Engineer: The target is an RNA polymerase sigma-70 region 2 domain-containing protein from Bacteroidota: MNDILVDLKTESNIAFGKLYKDNFGKISKFVKNNGGNEDDAEDLFQEAMMILVNKLRQDEFRLFASINTYIYAICKNLWFKKLRNKNFQVSIDEIDKSDFRNSINESIEDEKSYLEKLKGYLSKITDHCNRLIHDIFFQEKEIEQIQKEYGYKSKHNAQNQKYKCVEQIRKIKEQEENIKK

The starting design is a 71-residue minibinder: MSEERRMQLFFLAIRLPDNPPSFLEPYLPSGDDDDDDDDDGDFIVRMMQVFMGMPPEELDELVAQLQAYLL

Predicted structure:
């Protein structure tokens, strides 16, 4: 059996038909309950399918949810955006997307996975905090185990270190957002 | 849950903007008082606690919403 994600990237009529069969009833009900009609739901699904295909074709994108759940979420977001546009003329999101990352035109094959991006953030904090975040959040070690292994005086001190390390991540995120052109 | 899954979730948590979408409001700290919980001050820590406590099907829905929001 072919992977539906691969078939969607090639715009297979069979893959489109399967997603329509599996999802359109729920999407149609959502649209009708939220101010639309069947024609709106058909248009919405087609638009969502194009967004999905374009996103799956991005090398750095990896879907962390099931495909059926994801297309429904796209449809909901698109529909609420259409409802907001009836009330508002300006889209703020256009500005942020157009100005991102002009400085990286050295290679067309610049391939970044979510893992490379995460490693980039973690490389900018202290080695101590990198290890602590890994132990707490990626390996699910209990704070009591962390206290013992790291030699903290109390559970409270270990908790404070956890928050200070997460604060380093937040500051890196803020710094990168301020540097973005 | 696997280590890879936790890394995916942490990646999503750190990518969220300072003004998160409204569908996350039920999971956010109340933001008005300190009702005996020392852990309520950090959004990333809170989101990781939420992710790790969710049933798999509910987590799938939340992750899908987050990835659609971050489009």
């Amino acid at each position: 059996m072919n992977d539906i994600l691969v078939d969607l990237k090639t715009e297979s009529n069979i893959a489109f038909g399967k997603l329509y069969k599996d999802n359109f009833g729920k999407i149609s009900k959502f649209v009708k309950n939220n101010g639309g009609n069947e024609d709106d739901a058909e248009d919405l699904f087609q638009e969502a399918m194009m967004i999905l295909v374009n996103k799956l074709r991005q090398d750095e994108f990896r879907l962390f949810a099931s495909i059926n759940t994801y297309i429904y979420a796209i449809c909901k977001n698109l529909w609420f955006k259409k409802l907001r546009n009836k009330n508002f003329q300006v889209s703020i999101d256009e500005i942020d997307k157009s100005d991102f990352r002009n400085s990286i035109n050295e290679s067309i094959e610049d391939e970044k996975s979510y893992l490379e991006k995460l490693k980039g953030y973690l490389s900018k904090i202290t080695d101590h905090c990198n290890r602590l975040i890994h132990d707490i959040f990626f390996q699910e070690k209990e704070i009591e185990q962390i206290q013992k292994e790291y030699g903290y005086k109390s559970k409270h001190n270990a908790q404070n270190q956890k928050y200070k390390c997460v604060e380093q991540i937040r500051k890196i995120k803020e710094q990168e957002e301020n540097i973005k052109k | 849950m696997s280590e890879e899954r936790r890394m995916q979730l942490f990646f999503l948590a750190i990518r969220l903007p300072d003004n998160p979408p409204s569908f996350l409001e039920p999971y956010l700290p109340s933001g008005d008082d300190d009702d005996d919980d020392d852990d309520d001050g950090d959004f990333i820590v809170r989101m990781m606690q939420v992710f790790m406590g969710m049933p798999p099907e509910e987590l799938d829905e939340l992750v899908a919403q987050l990835q659609a929001y971050l489009l």

How does it sit?

Analyst: All structures and binding effects here are computed, and none has been tested experimentally. Binder helix 1 lays M7, F10 and F11 across a hydrophobic target surface including Y114, L118, F137 and F138. Helix 3 meets target Y163 and V166, and helix 4 follows the target from F64 to N77.

Engineer: Would swapping in E3D, F10V and M48N make the binder a stronger or weaker candidate?

Analyst: Much weaker, by prediction, with no reliable placement. Binder F10 normally nestles among target L118, I133, F137 and F138, with binder E3 and M48 alongside. Valine probably underfills that site, though any of the swaps could contribute.

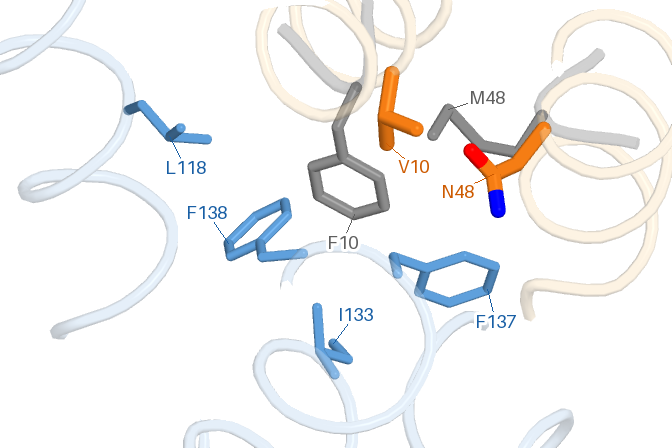
F10V and M48N overlaid on the earlier pose, with old side chains gray, new ones orange, and target L118, I133, F137 and F138 blue. Throughout, dashed lines are the polar contacts of just the one model drawn; the text counts only contacts that most of the models share.

Engineer: With M7K and D37R, would it hold on more firmly?

Analyst: No, about as firmly in the model. Lysine keeps methionine's contacts with target L118 and F138, plausibly through its hydrocarbon stem. Binder loop position 37 finds no steady partner either way.

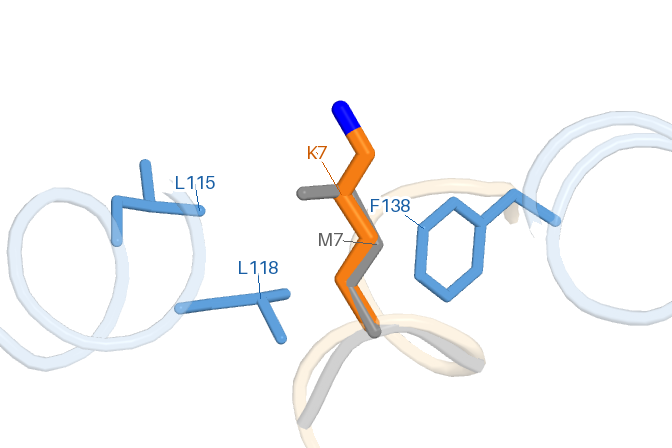
M7K beside target L115, L118 and F138.

Engineer: Does M7K with D42G improve binding?

Analyst: No, it's predicted to be roughly neutral. In helix 3, glycine gives up a salt bridge to target R170 and contact with Y163 and V166. It also removes a negative charge near target E167, so the effects may cancel.

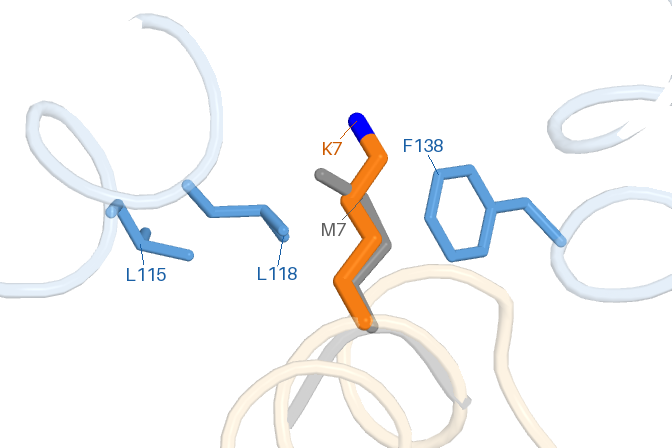
M7K with target L115, L118 and F138.

Engineer: Is the design with M7K, D37R and G41A a stronger binder?

Analyst: No, it's expected to bind about as well. Lysine again stands in for methionine, and neither binder R37 nor A41 in helix 3 engages the target steadily.

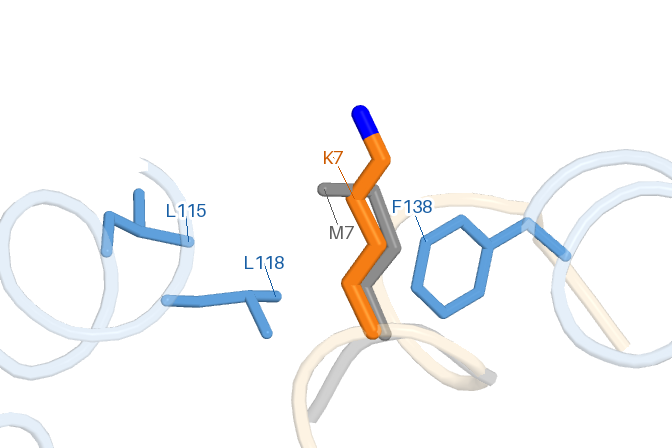
Target L115, L118 and F138 around M7K.

Engineer: Would R6M, V63I and L71Q make a stronger or weaker candidate?

Analyst: Far weaker, the prediction suggests, with no dependable pose. In helix 1, R6 normally forms a salt bridge with target E140 and hydrogen-bonds to the backbone of F138. Methionine's side chain can do neither. The other swaps alter contacts near target F64 and I74, so the cause isn't isolated.

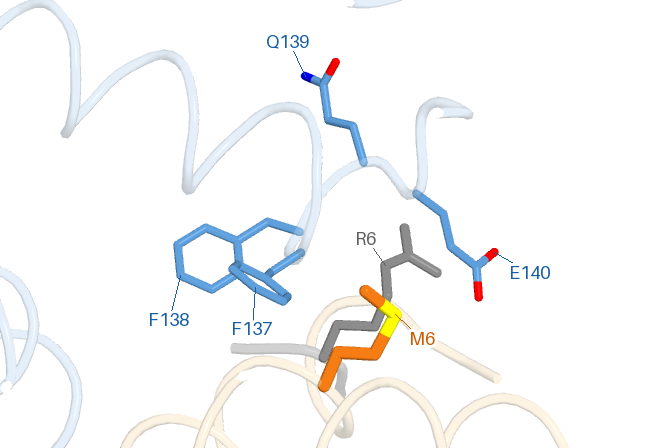
R6M overlaid on the earlier pose, near target F137, F138 and E140.

Engineer: Would D39E, A64E and L71K give a firmer hold?

Analyst: No, the computed hold is similar. The binder shifts: its residue 64 leaves target T69 and Y70, its last residue leaves I51, K55 and I74, and helix 1 loses target F64. Binder E39 bonds to target Y163 through its backbone. The contacts don't explain why this costs so little.

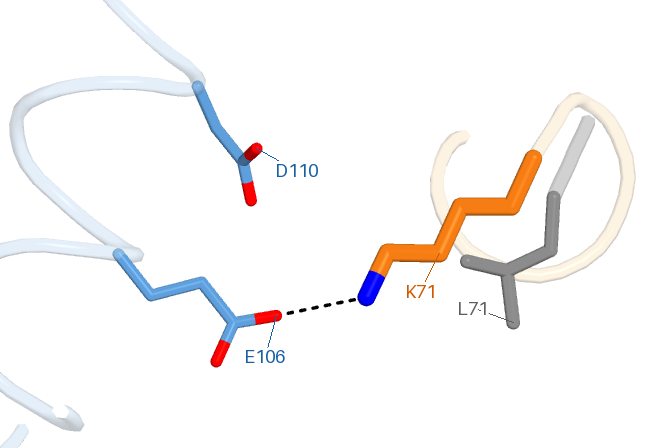
L71K near target E106 and D110, with the old binder overlaid on the new pose.

Engineer: Does M7K with M52S improve binding?

Analyst: No, it's roughly neutral in the model. Serine in helix 3 trades methionine's contact with target F137 and E140 for a hydrogen bond to E140, perhaps an even exchange.

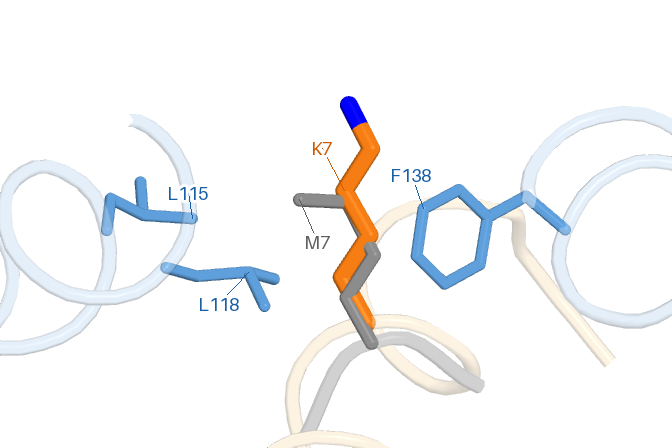
M7K next to target L115, L118 and F138.

Engineer: Is the E4R and D42S design a stronger binder?

Analyst: No, predicted binding is about the same. Binder position 4 turns a salt bridge with target R62 into a like-charge pairing. Serine 42 sheds both attraction to target R170 and repulsion from E167. Neither salt bridge looks essential.

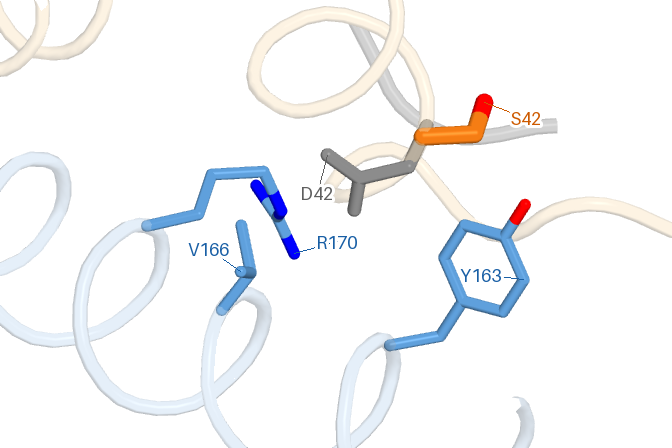
D42S with target Y163, V166 and R170.

Engineer: Would R6I with L16Q be stronger or weaker?

Analyst: Much weaker, by prediction, and the binder can't be placed reliably. Binder loop residue L16 bonds to target K173 through its backbone, which glutamine could also do. Suspicion therefore leans toward isoleucine, which lacks arginine's polar links to target F138 and E140.

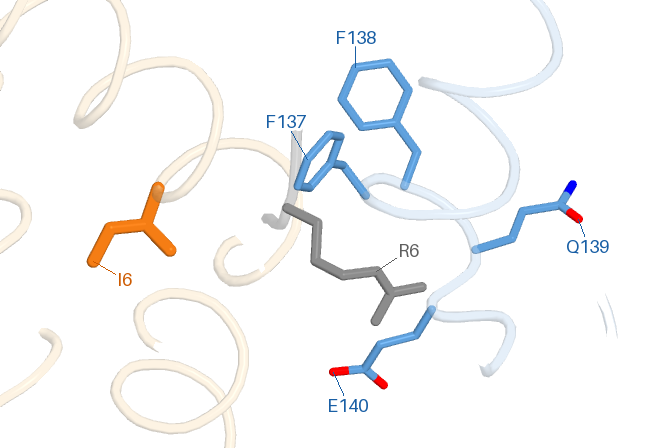
R6I overlaid on the earlier pose, beside target F137, F138 and E140.

Engineer: With E3L, F11L and D18P, would it hold more firmly?

Analyst: No, far less firmly in the model, with no trustworthy pose. The swaps remove E3's hydrogen bond to target H134 and F11's ring against target Y114, K117 and L118, while proline constrains a binder loop. Any of these might outweigh removing a charge near target E174.

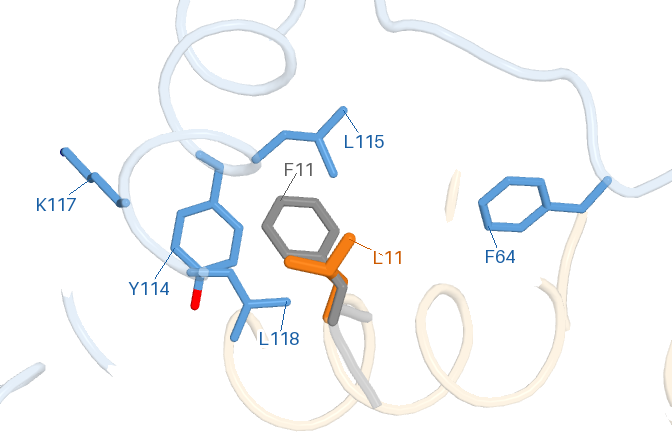
F11L among target Y114, K117 and L118.

Engineer: Do D37R, D40P and D42G improve binding?

Analyst: Yes, predicted binding improves, and this becomes the current lead. Binder R37 now rests against target Y163, and P40 against R170, while G42 removes the acid near target E167. Proline may suit the start of helix 3. D37R and D42G each appear in neutral designs, so the gain may come from proline or from the combination.

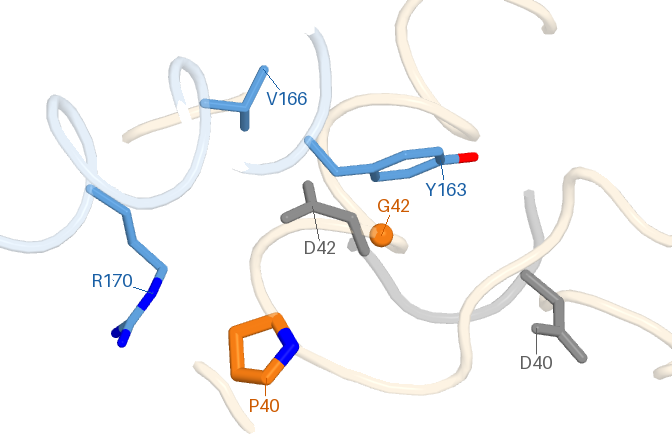
D42G and D40P with target Y163, V166 and R170.

Engineer: Is that lead a stronger binder with D60Y, Q67M and A68S?

Analyst: No, it's predicted to be much weaker. In helix 4, D60 loses its hydrogen bonds to target S66 and T69, and Q67 loses those to the backbone of target R62 and F64. The binder shifts, bringing its new tyrosine against target R101 and N105. Those bonds plausibly help position the helix.

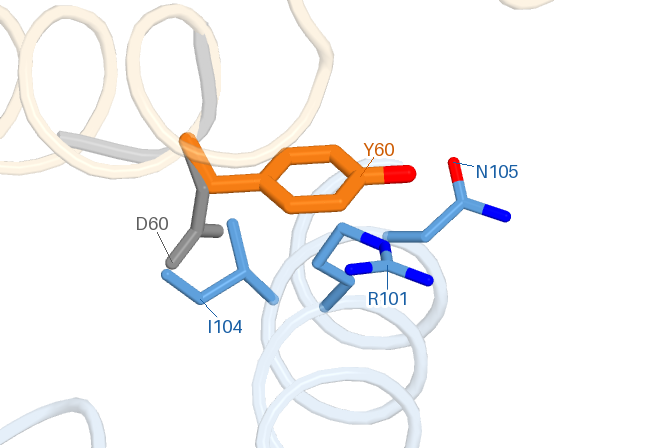
D60Y near target R101, I104 and N105, with the old binder overlaid on the new pose.

Engineer: Would E3Y, E4G and D60K make a stronger or weaker candidate?

Analyst: Far weaker than the current lead, the model suggests. Tyrosine still reaches target F138, but glycine drops the salt bridge to target R62, and lysine leaves S66 and T69. Helix 1 also loses target F64. Since the E4R design tolerates losing that bridge, lysine or glycine's helix-loosening effect seems likelier to matter.

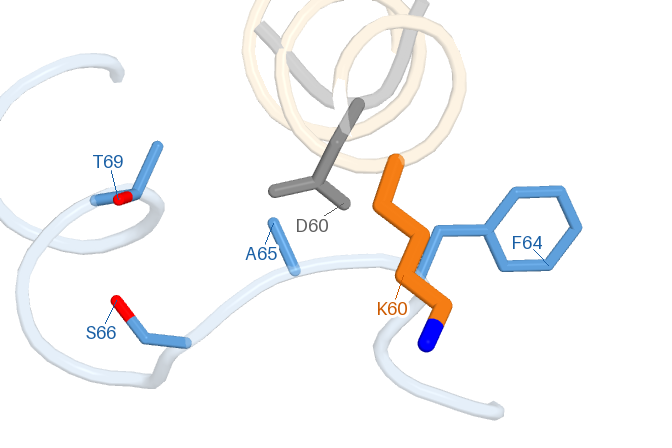
D60K with target A65, S66 and T69.

Engineer: Would I14L and G41A give a firmer hold?

Analyst: Yes, a firmer one is predicted, and both swaps join the current lead. In helix 1, residue 14 moves from target Y121 to I169 and keeps its backbone bond to K173. Alanine settles against target V166 and E167, which glycine only grazes, and may steady helix 3. Their separate shares are unknown.

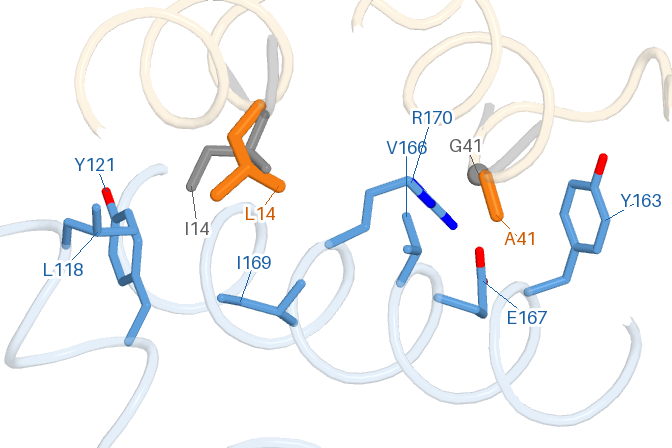
I14L and G41A with target Y121, V166, E167 and I169.

Engineer: Do R6N, G42M and A68I improve binding?

Analyst: No, they're computed to be roughly neutral. Asparagine hydrogen-bonds to target E140 and the backbone of F137 and F138, suggesting binder position 6 needs polar bonding more than charge. Methionine gains target Y163, while isoleucine gains Y70 but loses the bond to N77.

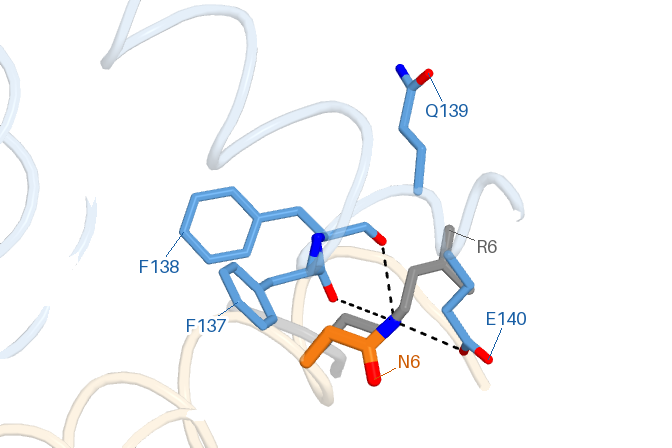
R6N beside target F137, F138 and E140.

Engineer: Is the design with L14I and R37D a stronger binder?

Analyst: No, it's expected to be weaker. Isoleucine returns from target I169 to Y121. Aspartate lets go of target Y163, and neighboring binder D34 and D35 lose target H156, Q159 and Y163. Arginine may help seat this acidic loop, though either reversal could matter.

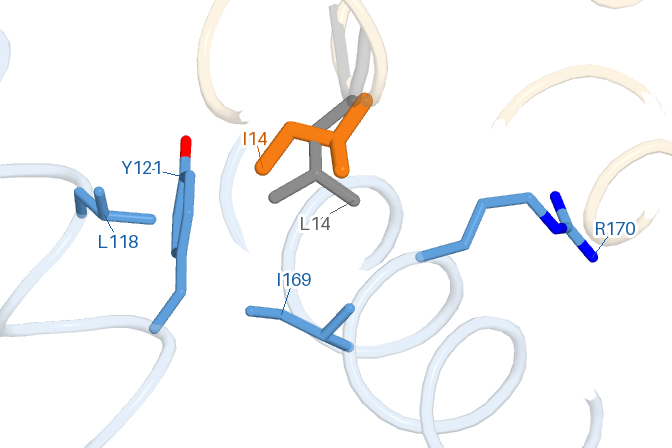
L14I with target Y121 and I169.

Engineer: Would E4L, D35T and D60A be stronger or weaker?

Analyst: Neither; the prediction is equivalent. Leucine trades target R62 for L115, and threonine keeps the backbone bond to target Y163. Alanine loses aspartate's hydrogen bonds but fits against target F64 and A65. Those bonds thus look replaceable, and bulk may be the trouble with tyrosine or lysine there.

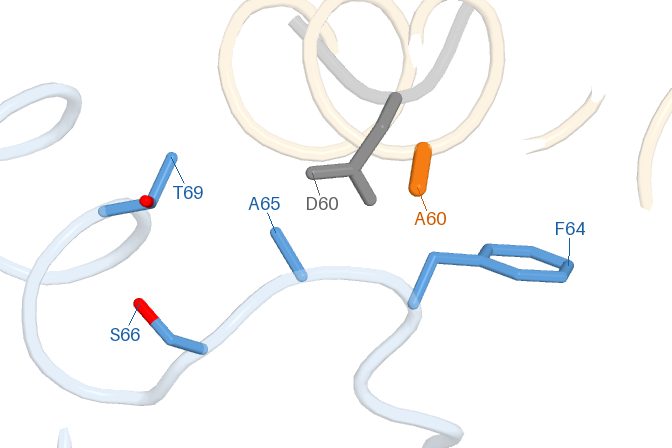
D60A with target F64, A65, S66 and T69.

Engineer: Which design is best overall?

Analyst: The one carrying I14L, D37R, D40P, G41A and D42G, predicted to bind far better than the start: MSEERRMQLFFLALRLPDNPPSFLEPYLPSGDDDDDRDDPAGFIVRMMQVFMGMPPEELDELVAQLQAYLL

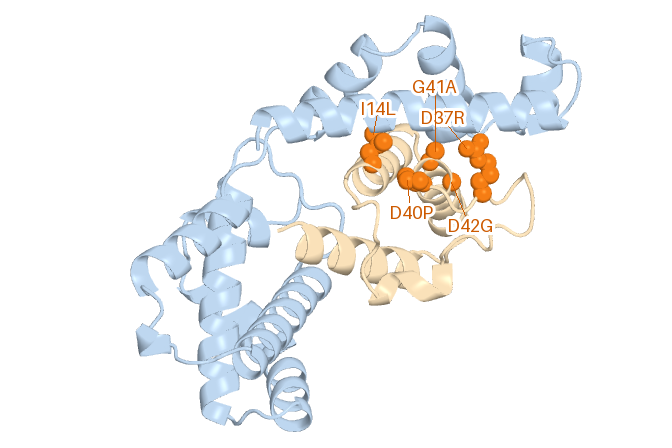
The final complex, with the target pale blue, the binder pale orange and the changed side chains as orange spheres.

Engineer: What does this target want from a binder?

Analyst: The predictions favor a hydrophobic helix 1 face, with aromatic F10 by target L118, F137 and F138, F11 by Y114, and L14 by I169. They favor a hydrogen-bonding side chain at binder position 6, facing target E140. Around target Y163, V166 and R170, they prefer a less acidic binder segment combining R37, P40 and A41. In helix 4, they favor compact aspartate or alanine at 60, and Q67 bonding to the target backbone.

Binder positions 4, 7, 42 and 52 tolerate some change. The things to avoid are smaller side chains at 10 or 11, hydrophobic ones at 6, bulky ones at 60, and replacing E3. Each of those warnings is an inference from swaps made in combination.